# A minibinder against ribosomal protein bS6

The starting design is a helical minibinder of 65 residues that lays its first and third helices against small ribosomal subunit protein bS6 from Sulfurovum sp.

Target sequence: MNCYETLFVVKPTLTEEETAAEIAKIKDVLAKVDAELLATDDMGMRKLAYPVQKNDRGYYTVLFYKANGEAIAEIERNLKINEEVIKFLTVKYVKNKEIAQFDKLVAAANKSKDAEPAEPKAETTEA

Starting design: SEEERRAIEDISFAVTQKMNNGKIREEMQAGLRIVENGIRRFPNSEKLKLKRIQIKRYLKVLFGQ

In silico complex, binder last:
Amino acid sequence: MNCYETLFVVKPTLTEEETAAEIAKIKDVLAKVDAELLATDDMGMRKLAYPVQKNDRGYYTVLFYKANGEAIAEIERNLKINEEVIKFLTVKYVKNKEIAQFDKLVAAANKSKDAEPAEPKAETTEA
Amino acid sequence: SEEERRAIEDISFAVTQKMNNGKIREEMQAGLRIVENGIRRFPNSEKLKLKRIQIKRYLKVLFGQ
């Protein structure tokens, strides 16, 4: 299995709940092709006081995962046909040096997630 | 500081936008310049150092280093 990173952008017109549902659907695709999801980096939507150039708004998410190369075609097919996903890009980590960099990115994404106050978010699971 | 944290997040997000437009070499190179300038402003930011790793990987994969 190879190490991959997929960056995708969900339409800015969705609610938070709709966006979470779309991200979950994409994670389900990974599960269906036996990809191993290692970390998620949810960058959220940014509303800037002023646009930076011709700013594309959207909900940016990075998935770090391991998969067989054949699974990538199915994952990207699902991203391509998903009308709520406006852009995506996948990069592969191959050499040992690159895999070490991938591992750092995975650890950092999981550390940021652990730093969030997960306990005060119980309302999300109960609502 | 809160303003520093917000500035770092704005820089990181601008880099991510360039990465997502990264089928264009000039956009990816602009993202690299953004993150390198951000690191000069905030040399202790691990967030920006990791973002630089990310965009350098994108440059290498898409454009052969």

In binder helix 1, E9 and F13 meet target R46, T16 and N20 rest against target Y60, and N21 hydrogen-bonds to target K87. In helix 3, Q54 and Y58 hydrogen-bond to target E5, R57 and K60 form salt bridges with target E98, and nonpolar side chains cover target L89, V91 and L105. All structures and binding outcomes here are computed predictions, unconfirmed by measurement.

Each change is made to the parent sequence, meaning the best design so far.

## 1. N20->I

When N20->I is introduced into the parent sequence, predicted binding declines sharply. The asparagine lies against target Y60, but the isoleucine design cannot be placed reliably, so its contacts offer no explanation. The parent stays.

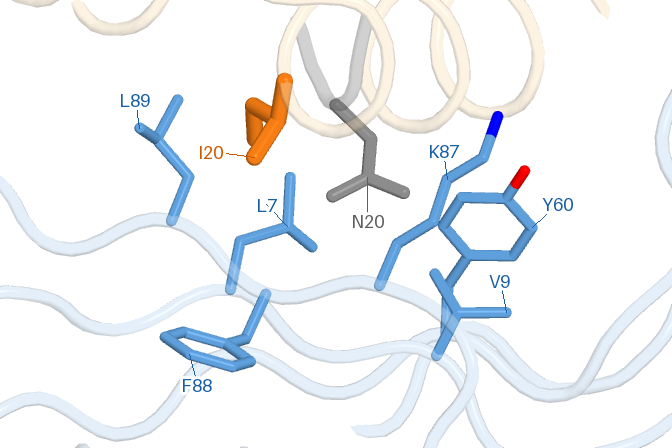
N20->I overlaid on the parent pose near target L7, V9 and Y60, with the old side chain gray, the new one orange and target residues blue. These views use one predicted model apiece and draw its polar contacts as dashes; the text goes by what most predictions agree on, which may be fewer bonds.

## 2. N37->D

N37->D gives a predicted affinity gain. This helix 2 asparagine has no lasting target contact, and aspartate only grazes target Y50. Elsewhere, binder F13 gains packing against target M43 and L48, suggesting an indirect benefit through the seating of helix 1. D37 is carried forward.

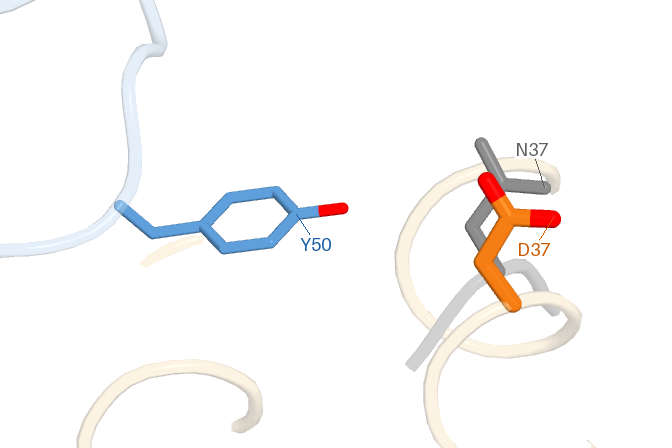
N37->D beside target Y50.

## 3. F13->M

Once F13->M is introduced, the design is predicted to bind far more weakly. The phenylalanine touches target M43, R46, L48 and Y60, whereas methionine yields no dependable pose. A flexible chain probably cannot replace the broad, rigid ring. F13 stays.

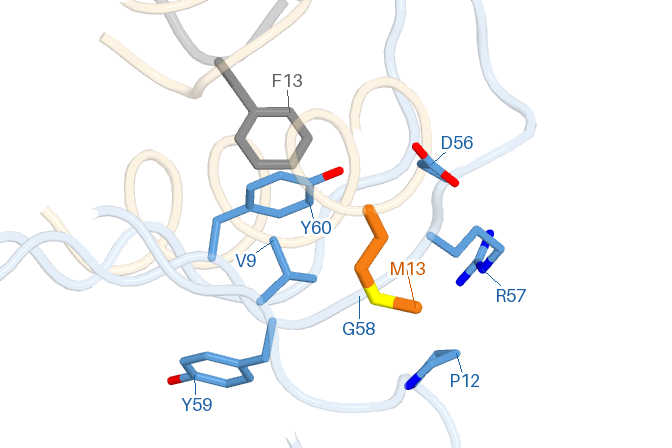
F13->M overlaid on the parent pose near target V9, D56 and Y60.

## 4. N20->I

When N20->I is introduced into the parent now carrying D37, predicted binding improves. Here N20 already reaches target L7, V9, Y60 and K87. Isoleucine keeps these contacts and adds target F88, plausibly suiting this largely nonpolar patch better than an amide does.

Design 1 differs only at position 37, so the benefit depends on the background, perhaps because D37 helps seat helix 1. I20 is carried forward.

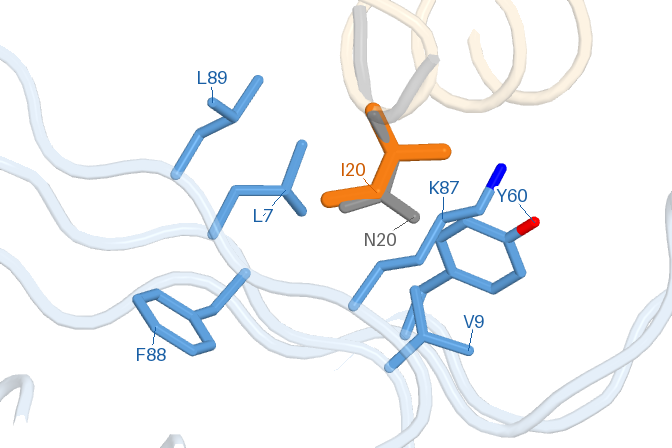
N20->I among target L7, V9, Y60, K87 and F88.

## 5. I11->V

I11->V brings a large predicted affinity loss. I11, in helix 1, makes no steady target contact, yet the valine design has no trustworthy placement. The missing carbon may matter to the binder's own packing. I11 stays.

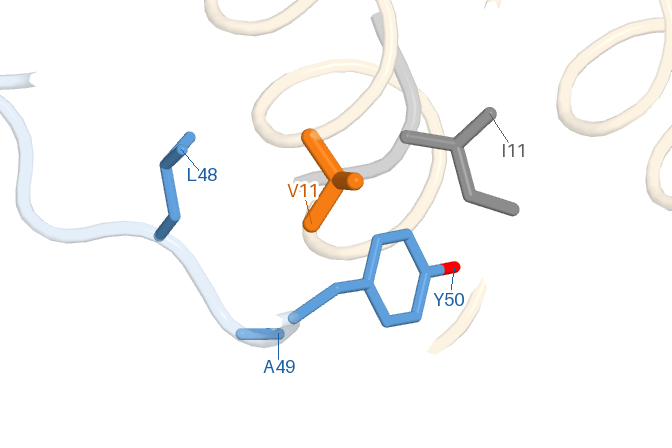
I11->V overlaid on the parent pose near target L48, A49 and Y50.

## 6. I20->Y

With I20->Y, the design becomes a much weaker binder in the model. Isoleucine fits against target L7, V9, Y60, K87 and F88, while tyrosine leaves the pose uncertain. Its ring and hydroxyl may be too bulky for this patch. I20 stays.

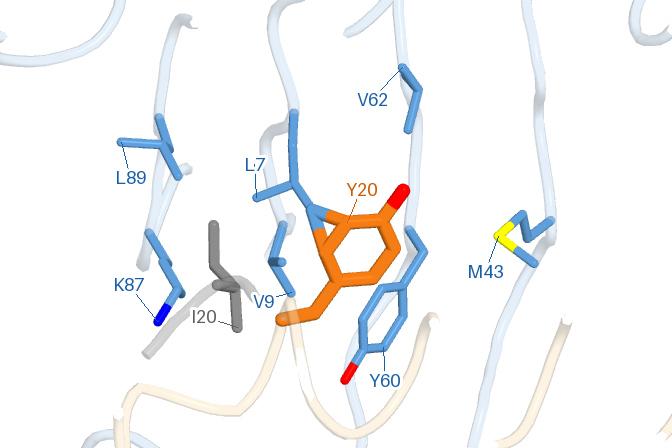
I20->Y near target L7, V9, Y60 and K87.

## 7. R5->W

When R5->W is introduced, predicted binding holds steady. Neither side chain engages the target consistently from this early turn of helix 1, which likely explains the tolerance. The parent keeps R5.

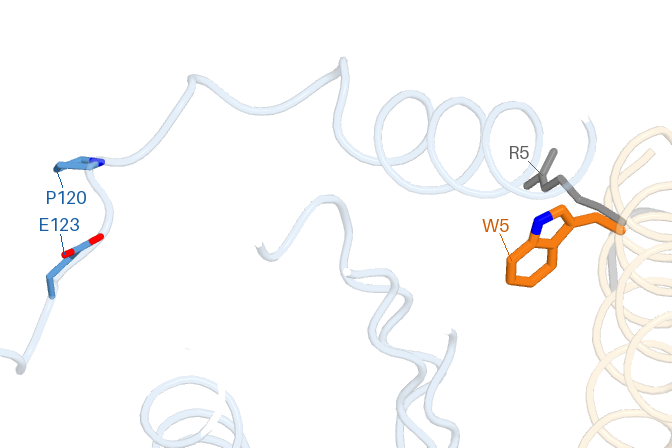
R5->W with target P120 and E123.

## 8. R57->H

R57->H yields a gain in predicted affinity. Like arginine, histidine in this helix 3 position lies against target Y93 and E98 and hydrogen-bonds to the backbone of target K92. It gives up the E98 salt bridge but adds contact with target V91.

Meanwhile, binder L62 picks up target L89, and binder Y58 loses target L7. The compact ring's fit seems to outweigh the lost charge pair. H57 is carried forward.

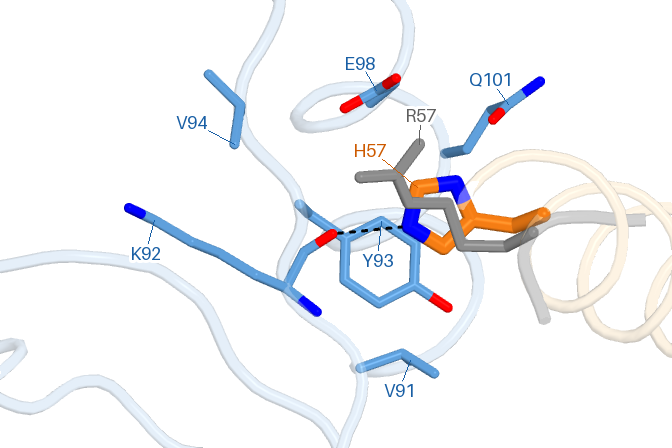
R57->H beside target V91, K92, Y93 and E98.

## 9. H57->I

Once H57->I is made, expected binding is far weaker. Isoleucine still touches target Y93 and E98 but loses target V91 and the bond to the K92 backbone. Arginine and histidine can both donate that hydrogen bond and isoleucine's side chain cannot, which suggests a donor matters here. Added contact between binder F13 and target L48 does not compensate, and H57 stays.

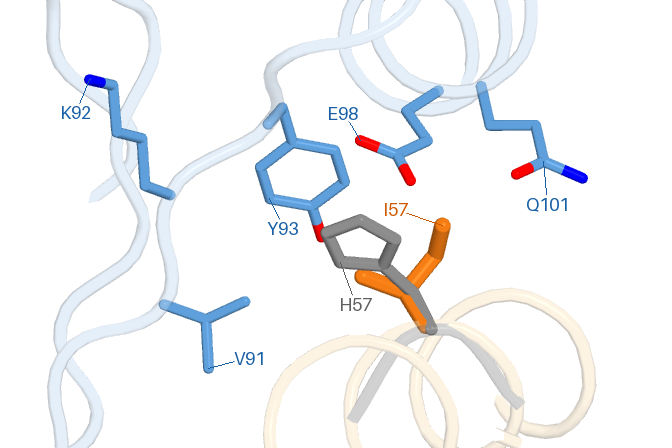
H57->I beside target V91, K92, Y93 and E98.

## 10. Q54->R

When Q54->R enters the parent sequence, predicted binding declines. This helix 3 glutamine hydrogen-bonds to target E5 and rests against E5 and L105. Arginine forms a salt bridge with E5 and touches target V62 and L105, but binder I20 loses target Y60. The longer side chain may disturb the fit despite its complementary charge. Q54 stays.

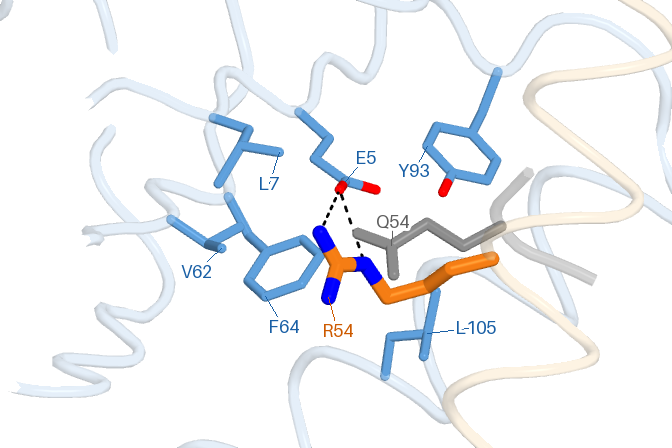
Q54->R near target E5, V62 and L105.

## 11. D10->E

D10->E leaves predicted affinity about level. In helix 1, aspartate's salt bridge with target R46 gives way to glutamate's packing against target A49 and Y50, while binder Q17 loses target L48. Gains and losses appear to cancel, and D10 stays.

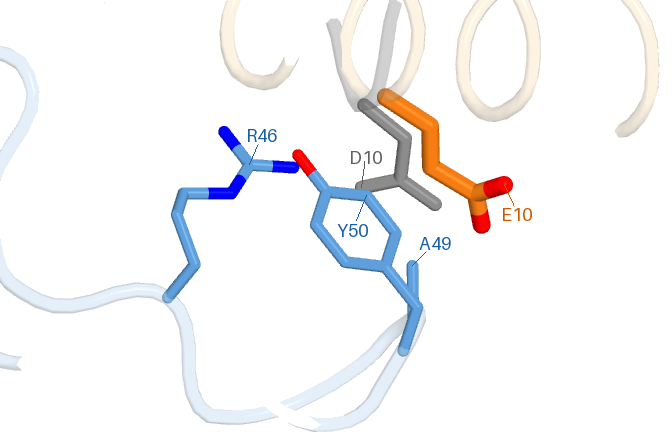
D10->E near target R46, A49 and Y50.

## 12. S12->L

With S12->L, the design is predicted to become a much weaker binder. This helix 1 serine just brushes target M43, and the leucine design cannot be positioned with confidence. Crowding is a possible cause. S12 stays.

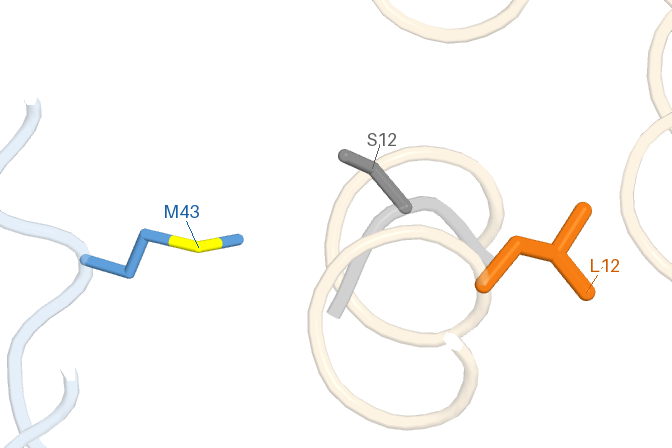
S12->L overlaid on the parent pose beside target M43.

## 13. Q54->F

When Q54->F is introduced, computed binding falls steeply. No reliable pose emerges, but phenylalanine cannot supply glutamine's hydrogen bond to target E5. Together with design 10, this suggests a preference for a polar side chain of moderate size. Q54 stays.

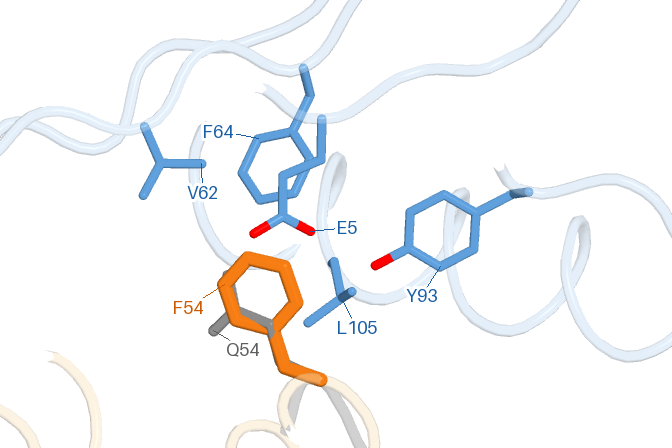
Q54->F overlaid on the parent pose near target E5, F64 and L105.

## 14. L50->M

L50->M gives roughly equal predicted affinity. Both side chains reach from helix 3 to target K104 and L105, and methionine adds A108. Binder I53 gains target L105, while binder Q17 trades target L48 for D56. Either nonpolar residue seems adequate, and extra contacts need not bring an advantage. L50 stays.

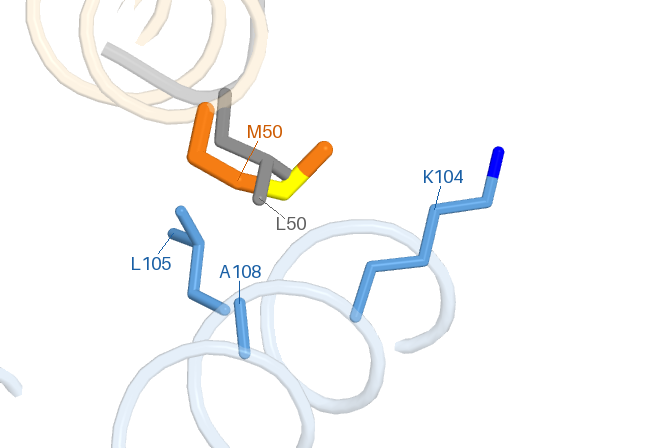
L50->M beside target K104, L105 and A108.

## 15. Q29->E

Once Q29->E is introduced, modelled binding becomes far weaker. Neither residue holds a target contact from helix 2, yet the binder shifts. Its D10 loses the salt bridge with target R46, and its K60 leaves the like-charged target K95. The new negative charge may act indirectly, though the contacts do not show how. Q29 stays.

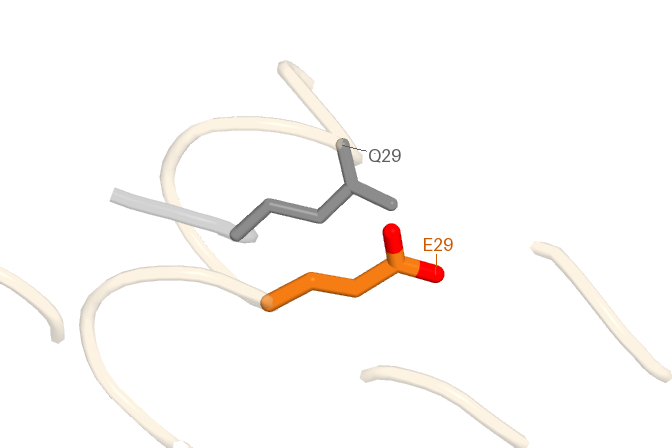
Q29->E, with no target residue close enough to draw.

## 16. M19->W

M19->W produces a large loss in predicted affinity. This helix 1 methionine lightly touches target L7 and L89. Tryptophan settles against L7, but binder Q54 and V61 lose their packing against target E5 and V91, respectively. The large ring may wedge helix 3 away. M19 stays.

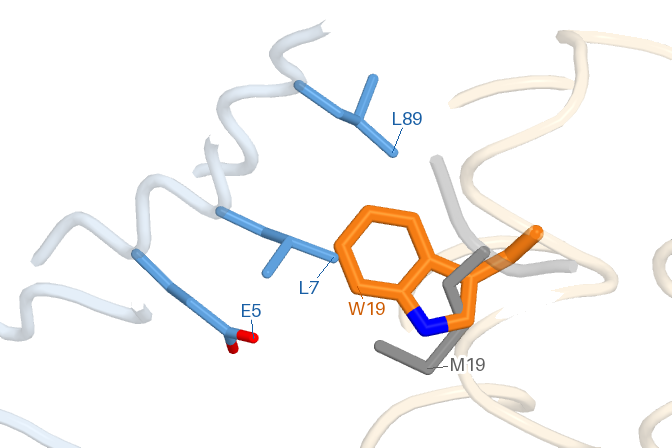
M19->W near target E5, L7 and L89.

## What the target asks of a binder

The best sequence is design 8, which carries N37->D, N20->I and R57->H. It is predicted to bind far better than the start, with a confidently modelled interface.

Final design: SEEERRAIEDISFAVTQKMINGKIREEMQAGLRIVEDGIRRFPNSEKLKLKRIQIKHYLKVLFGQ

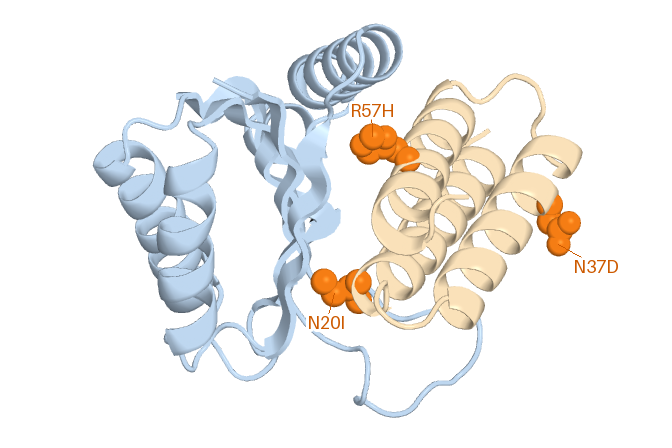
The final complex, with the target pale blue, the binder pale orange and side chains that differ from the start as orange spheres.

In binder helix 1, the predictions favor an aromatic ring at 13 against target M43, R46 and Y60. They also favor a branched nonpolar residue at 20 against target L7, V9 and F88, though isoleucine helps only alongside D37 in helix 2. Either acidic residue serves at 10.

In helix 3, they favor glutamine at 54 for target E5 and a compact hydrogen-bond donor at 57 for the backbone of target K92, with leucine or methionine at 50. Binder T16, N21, Y58, K60, V61 and L62 also contribute contacts, although their alternatives are untested.

The predictions disfavor added bulk at binder positions 12, 19 and 54, tyrosine at 20, methionine at 13 and isoleucine at 57. They also warn against shortening I11 or making position 29 acidic, even though neither position steadily touches the target.